The surface covered by this binder was the exposed face of a beta sheet on large ribosomal subunit protein uL18, where aromatic side chains lie among loops carrying several charged residues. The binder was a 65-residue miniprotein of three helices. All structures and outcomes here came from computation, so better and worse describe a predicted interface, never a measured affinity.

Target sequence: MRFQFKRRLSPRKRRHLRVRAKVFGTPERPRLNVFRSNKHIYAQIIDDTRGHTLVAASTLEKEVRERFPDPHPKIEEARIVGQVVGERALAKGITRVVFDRGGYKYHGRVKALADGARAAGLQF

Starting binder: SKEEAARLLRESYEETVAELRRAGAREFVLRQARDNYEFFLSQIPLAESVEYLVEILRVFAGIYQ

Co-folded model of the target and the binder:
């Protein structure tokens, strides 16, 4: 998926995102959302009825980075973020989520994050 | 700077909201945009370099581009 000339000027993608909800989280089953950049991955669990992030984890957090194994490829970093956000969710009594891959394909770091969250005990 | 990043993020968010309203986005879509904005605003203090700040701005903008 490489757009050399239209990446920032994709009116179709903008219209699609604006008029269609992809995934909706409720208090009983909040939305596990993922953002990914070249260097970082972010996870949040959101109650969409109130627009509140209930818990989050990212590779920007020193506490998260302290859990990385040696060596730590990006896949393992993503798995750890998934495990951390899952542990934080369970500590707040959240056991079921709906996964929102944020427009990314379900493989690589996104899949690893989901695997880590499941290993921590989240159901989705 | 972190202050400049926060200002740029707010400007990007305000432009995004205006575009979503013009497209007739439903209220829950607007709430999701606000939650995304507030989330990345919360990540700015955790950034250890200017490049991390640029990535935060880029990720937020990419949701709506």
């Amino acid at each position: 998926m490489r757009f050399q000339f239209k990446r920032r000027l994709s009116p179709r993608k903008r219209r699609h995102l604006r008029v269609r909800a992809k995934v909706f989280g409720t208090p009983e089953r909040p939305r596990l959302n993922v953002f990914r950049s070249n260097k970082h991955i972010y996870a949040q669990i959101i109650d969409d009825t109130r627009g509140h992030t209930l818990v989050a984890a990212s590779t920007l957090e020193k506490e998260v980075r302290e859990r990385f194994p040696d060596p730590h490829p990006k896949i393992e970093e993503a798995r750890i973020v998934g495990q951390v956000v899952g542990e934080r969710a369970l500590a707040k009594g959240i056991t079921r989520v709906v996964f929102d891959r944020g427009g990314y394909k379900y493989h690589g770091r996104v899949k690893a994050l989901a695997d880590g969250a499941r290993a921590a005990g989240l159901q989705f | 700077s972190k202050e400049e990043a926060a200002r740029l993020l707010r400007e990007s968010y305000e432009e995004t909201v205006a575009e979503l309203r013009r497209a007739g986005a439903r209220e829950f879509v607007l709430r999701q945009a606000r939650d995304n904005y507030e989330f990345f605003l919360s990540q700015i203090p955790l950034a250890e370099s200017v490049e991390y700040l640029v990535e935060i701005l880029r990720v937020f903008a990419g949701i709506y581009q």

At the start, binder helices 2 and 3 lay across target F35 and Y42. Each mutant was made from the incumbent, meaning the best design at that point, and compared with it. Swaps are always in the binder, and target residues are marked as such.

The first mutant combined E19->Q, F40->Y and Y52->Q. E19 in helix 1 had no consistent partner, F40 in helix 2 rested against target F35 and Y42, and Y52 in helix 3 lay against target H40 and L60. Incorporating these swaps reduced predicted affinity. The mutant could not be placed reliably on the target, leaving no new contacts to interpret. A hydroxyl added at 40 or a ring lost at 52 could each have disturbed the packing.

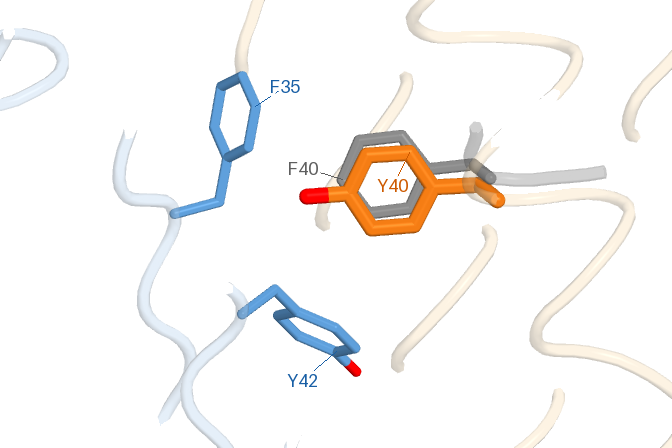
F40->Y beside target F35 and Y42, with the old side chain in gray, the new one in orange and target residues in blue. Each close-up shows one of several predicted models, with close polar atoms joined by dashes; a bond that most other predictions lack is treated as absent in the text.

Next came E19->Q alone, removing the charge from that unpartnered glutamate. With this swap, modelled binding came out about equal to the incumbent's. Q19 found no partner either, which suggests that the previous loss came from position 40, position 52 or both.

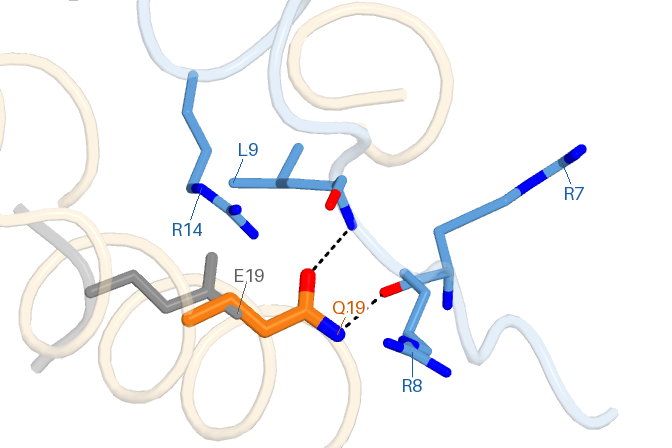
E19->Q with target R7, R8, L9 and R14.

E55->D shortened a helix 3 side chain that hydrogen bonded to target S37 and leaned on target K39. It was expected to improve binding greatly, and the mutant became the incumbent. D55 kept the bond to target S37, added one to target Y42 and touched target H40. Losing a methylene probably placed the carboxylate between the two hydroxyls, with less flexibility to give up on binding. The binder also shifted: D35 lost its bond to target T53 and approached target I46 and D48, while F28 left target F24.

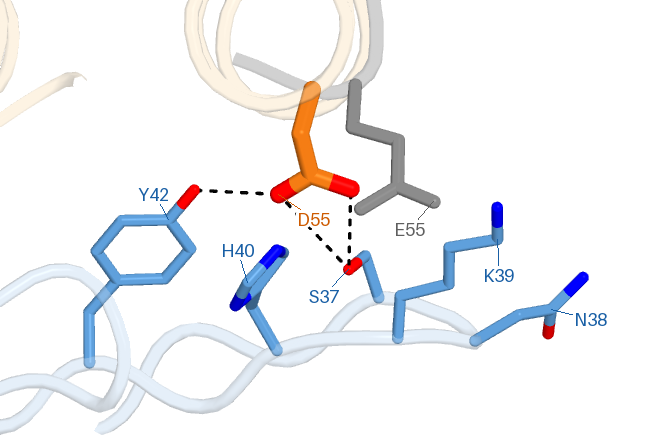
E55->D with target S37, K39, H40 and Y42.

R26->S replaced an arginine in the loop after helix 1 that had no lasting hold on the target. In the prediction, this variant looked like neither a better nor a worse binder than the incumbent. Serine was equally unengaged, and although F28 regained target F24, the swap was not kept.

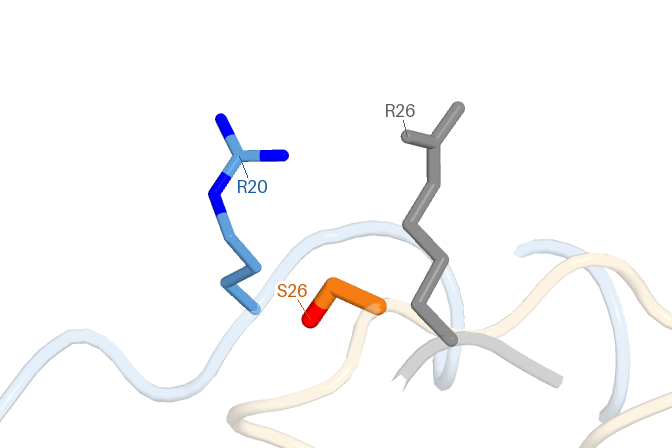
R26->S with target R20.

F40->T removed the ring lying against target F35 and Y42. If this swap was made, binding was predicted to be far poorer. No dependable binding arrangement emerged. A small, polar, beta-branched threonine presumably could not cover the two target rings as phenylalanine had, and here the loss belonged to position 40 alone.

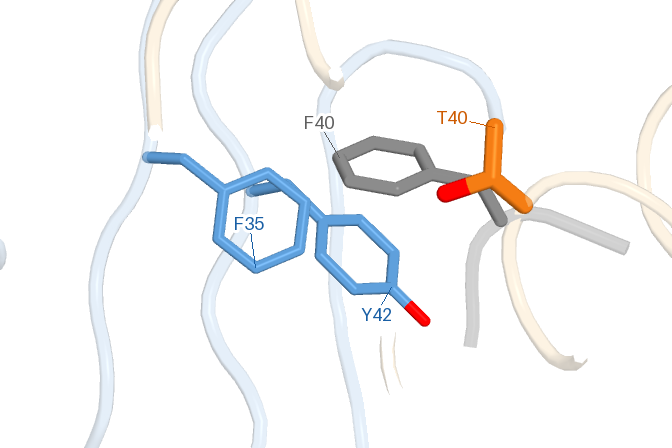
F40->T with target F35 and Y42.

E38->W put a large ring at a helix 2 position that only grazed target G51. Computed affinity following the swap turned out essentially unchanged. The tryptophan settled against nothing on the target, so its extra surface apparently went unused.

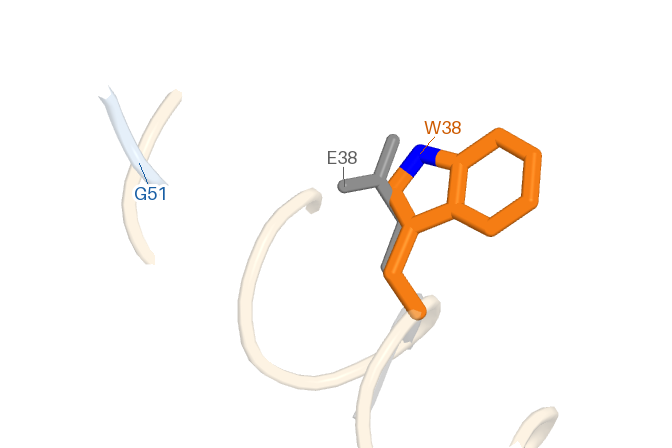
E38->W with target G51.

N36->S, Y52->D and Y64->A came together. N36 in helix 2 touched target F35, Y52 lay against target H40, L60 and R65 and hydrogen bonded to that arginine, and the backbone of Y64 in helix 3 bonded to target K13. Incorporating the three lowered predicted affinity. In a shifted pose, S36 only brushed target F35 and A64 was disengaged. D52 formed a salt bridge with target K39 and a hydrogen bond to target H40, keeping target L60 but losing target R65. The new polar links may not have repaid the lost packing, though no single swap could be blamed.

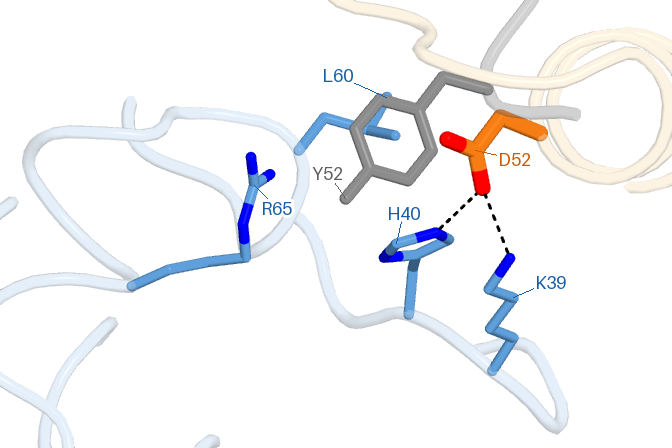
Y52->D with target K39, H40, L60 and R65.

Another mutant carried Q32->W, D35->Q and Y52->W. In helix 2, Q32 touched target R20, and D35 sat against target I46 and G51, near the negative charge of target D48. Y52 had the partners just described. With these swaps, modelled binding came out weaker than the incumbent's. W32 spread over target H16, L17 and R20, and Q35 bonded to target Q44 and T53. W52 kept its neighbours but lost the hydrogen bond, while F39 lost target F35 and D55 lost target H40. The added bulk may have unsettled the central packing.

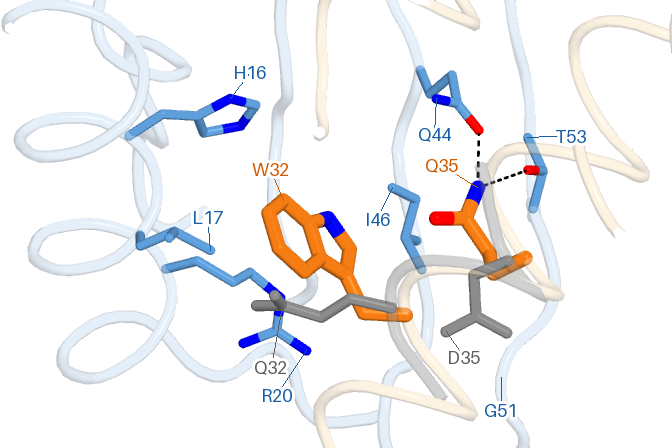
D35->Q and Q32->W with target H16, L17, R20, Q44, I46 and T53.

A23->M lengthened a helix 1 residue with no regular partner on the target. It was expected to leave binding as it was. Methionine made no lasting contact either, probably because the position lay outside the interface.

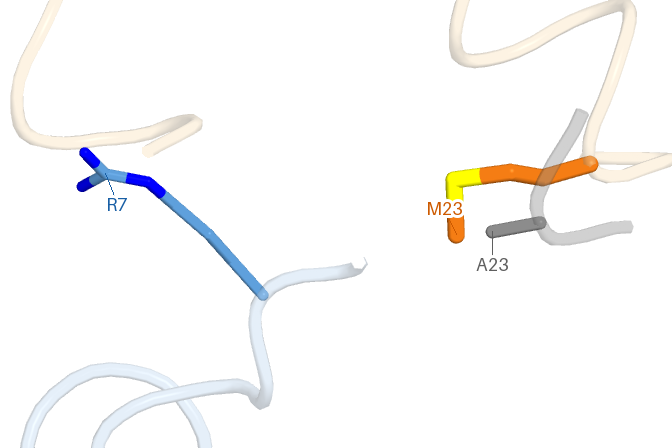
A23->M with target R7.

N36->Q added a methylene to the amide resting on target F35. This variant looked, by prediction, like a worse binder than the incumbent. Q36 still touched that ring, and V59 gained contact with it too, so the contacts did not explain the loss.

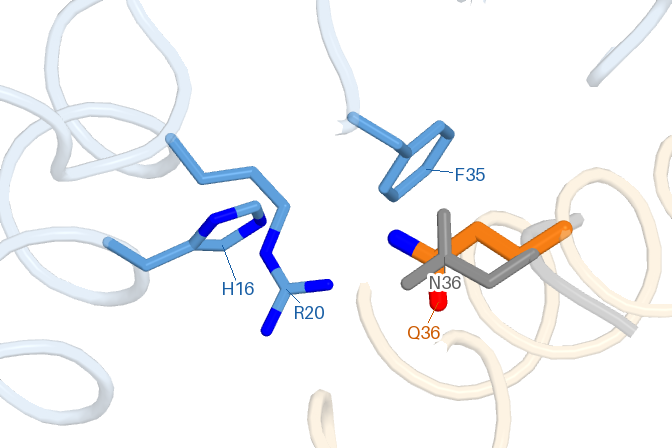
N36->Q with target H16, R20 and F35.

R31->D, F39->T and Y52->V were combined next. In binder helix 2, R31 had no settled partner, while F39 lay against target F35, Y42 and Q44. Y52 still met target H40, L60 and R65. If these swaps were made, predicted binding was much poorer, and the binder's position became uncertain. Replacing two interface rings with short, branched side chains probably removed too much packing, although the individual effects were not separated.

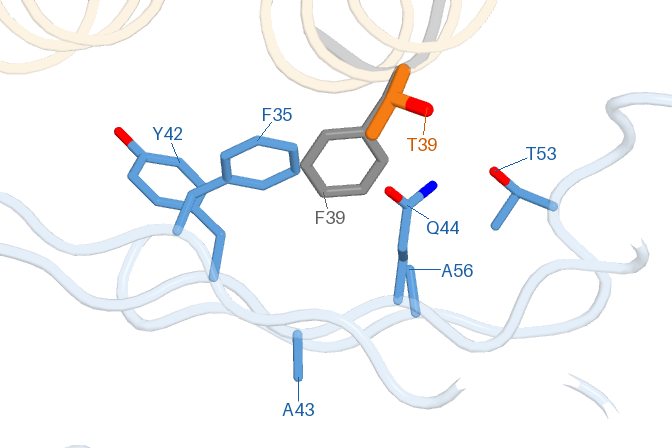
F39->T, with the mutant laid onto the earlier design's pose, beside target F35, Y42, Q44 and A56.

A23->D, F40->V and Q43->L changed the unengaged alanine, the ring against target F35 and Y42, and a helix 2 glutamine that touched target Y42 and hydrogen bonded to target S58. Computed affinity following these swaps turned out far lower, with no trustworthy placement of the binder. Given the threonine result, losing the ring at 40 may have been enough, though leucine also lacks the amide that bonded to target S58.

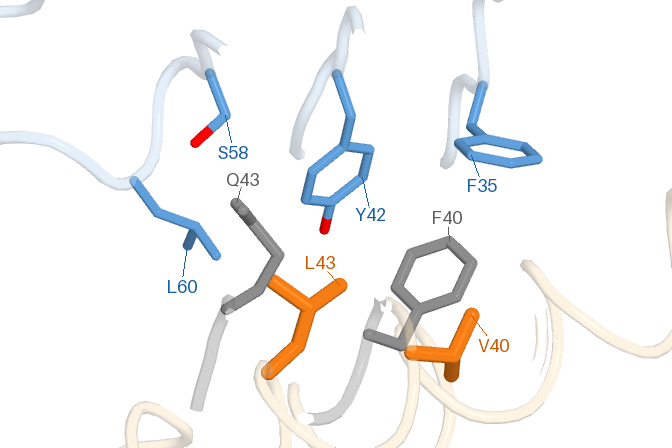
Q43->L and F40->V with target F35, Y42, S58 and L60.

Then came D35->T, V54->N and I63->R. D35 sat against target I46 and G51, close to target D48. In helix 3, V54 had no stable contact and I63 touched target F35. Incorporating the set boosted predicted affinity, and all three were carried forward. T35 kept its neighbours and bonded to the backbone of target G51. R63 lay along target F35 and G102 and bonded to the backbone of target V34, while N54 stayed unengaged. As the pose shifted, Q32 bonded to target D48 and the backbone of target V23, and Y52 lost its bond to target R65. Relief of charge repulsion at 35 and arginine's long reach at 63 were both plausible causes, but neither was tested alone.

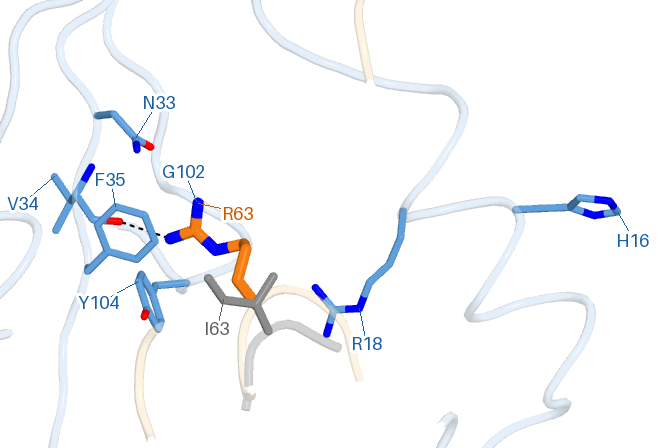
I63->R with target N33, V34, F35 and G102.

F28->L replaced a helix 2 ring that touched target F24. With leucine, modelled binding came out stronger than the incumbent's, and this mutant took over. L28 met both target A21 and F24, V29 reached target R20, and R26 formed a backbone-to-backbone hydrogen bond with target V19. The smaller side chain probably let this end of the helix settle against the target loop, even though R26 came near the similarly charged target R20.

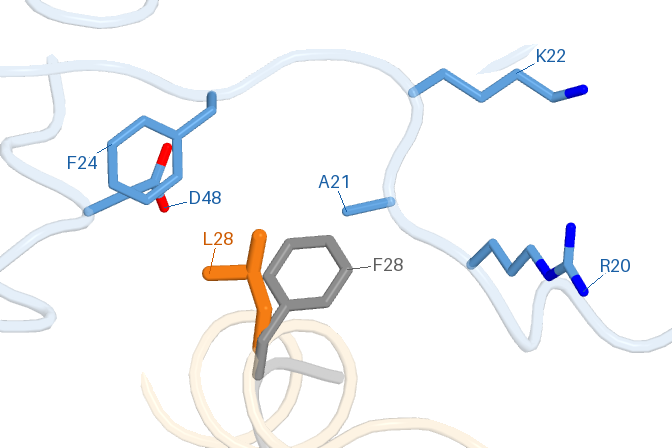
F28->L with target R20, A21 and F24.

R31->K changed a binder arginine that by now touched target G51 and bonded to the backbone of target D48. The swap was expected to leave binding much the same. Lysine kept both contacts and added a bond to the backbone of target T49, while E19 lost a salt bridge it had acquired with target R7. These changes may have been minor or offset each other, and arginine stayed.

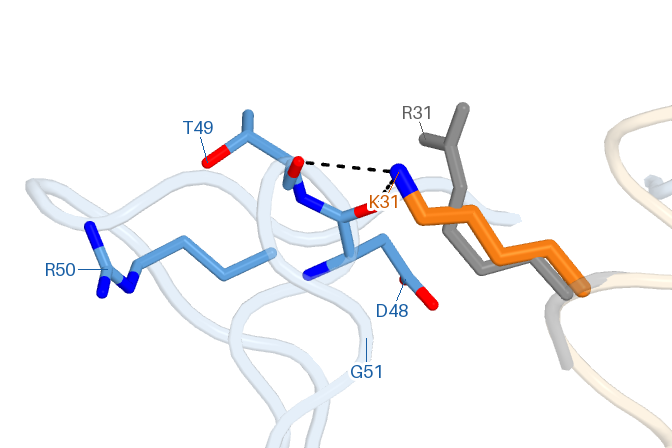
R31->K with target D48, T49, R50 and G51.

R31->Q took the charge off the same residue, beside target D48 and G51. The variant looked neither better nor worse than the incumbent in predicted binding. Glutamine preserved the contact and the bond to the target backbone, suggesting that a neutral hydrogen bond donor served as well as a charged one.

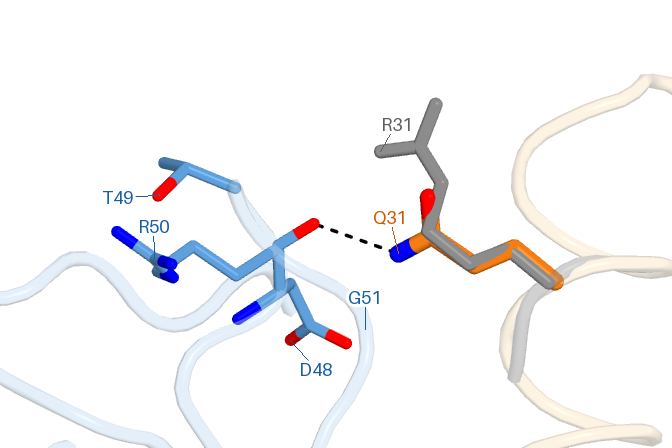
R31->Q with target D48, T49, R50 and G51.

S1->V altered the binder's first residue, which only skimmed target M1 and F3. If this swap was made, binding was predicted to be comparable. Valine rested against both residues and L57 gained target F3, but packing between chain ends, which are often mobile, perhaps counted for little. The incumbent stood.

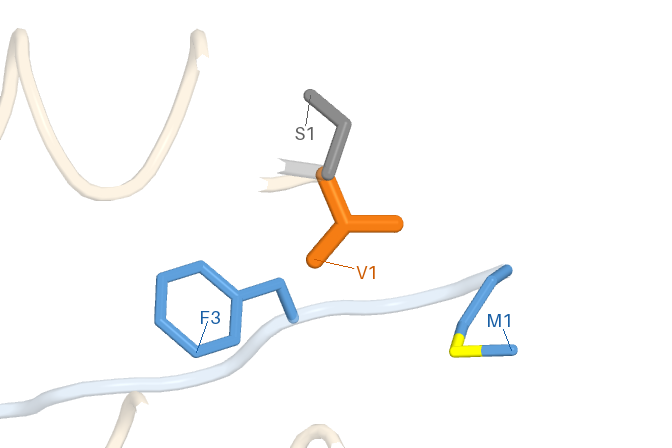
S1->V with target M1 and F3.

V29->A, E51->L and L57->F were made together. V29 in helix 2 nestled against target V19, R20 and A21, while in helix 3, E51 touched target K39 and L57 touched target F5. Computed affinity following the swaps turned out lower. A29 reached only target V19, L51 left target K39, and F57 stayed on target F5. The backbone bond from R26 disappeared, as did the contacts of E4 with target F3 and A61 with target F5. A looser hold on the target's loops was a likely cause, but it could not be assigned to one swap.

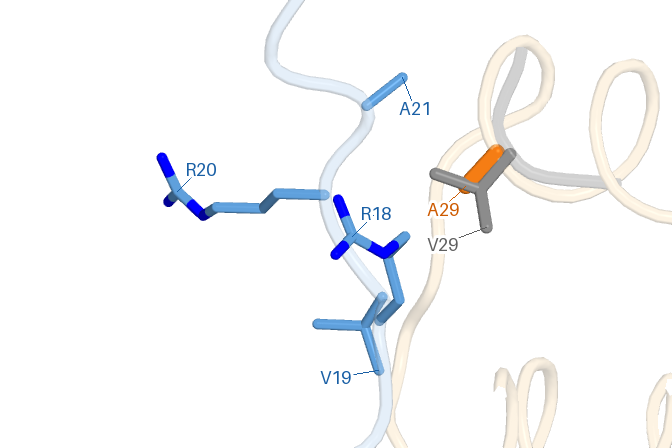
V29->A with target R18, V19, R20 and A21.

The best design overall carried F28->L, D35->T, V54->N, E55->D and I63->R. Its interface was modelled with confidence, and it was predicted to bind far better than the starting design.

Final binder: SKEEAARLLRESYEETVAELRRAGARELVLRQARTNYEFFLSQIPLAESVEYLNDILRVFAGRYQ

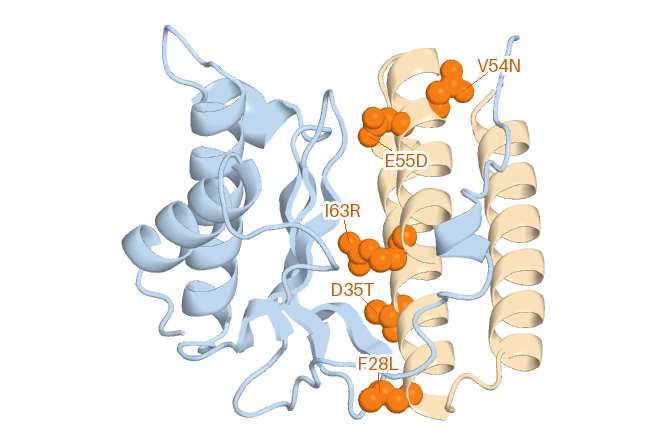
The whole final complex, with the target in pale blue, the binder in pale orange and side chains that differ from the start as orange spheres.

For this target, the predictions favored an aromatic centre, with binder F39 and F40 covering target F35 and Y42. The evidence was most direct for F40. Around that centre, they favored short polar side chains in two places: aspartate over glutamate at 55, bridging target S37 and Y42, and asparagine over glutamine at 36. Q43 and Y52 looked worth keeping, though they were only changed alongside other residues.

At the edges, the predictions favored leucine over phenylalanine at 28, with V29 beside it against the target loop. Neutral threonine at 35 and arginine at 63, both bonding to target backbone, were favored as part of a set, while binder position 31 accepted arginine, lysine or glutamine. Extra hydrophobic bulk at 1, 23 or 38 brought no clear gain. The things to avoid were small replacements for the central rings, longer side chains at 36 and 55 and, less certainly, a negative charge next to target D48.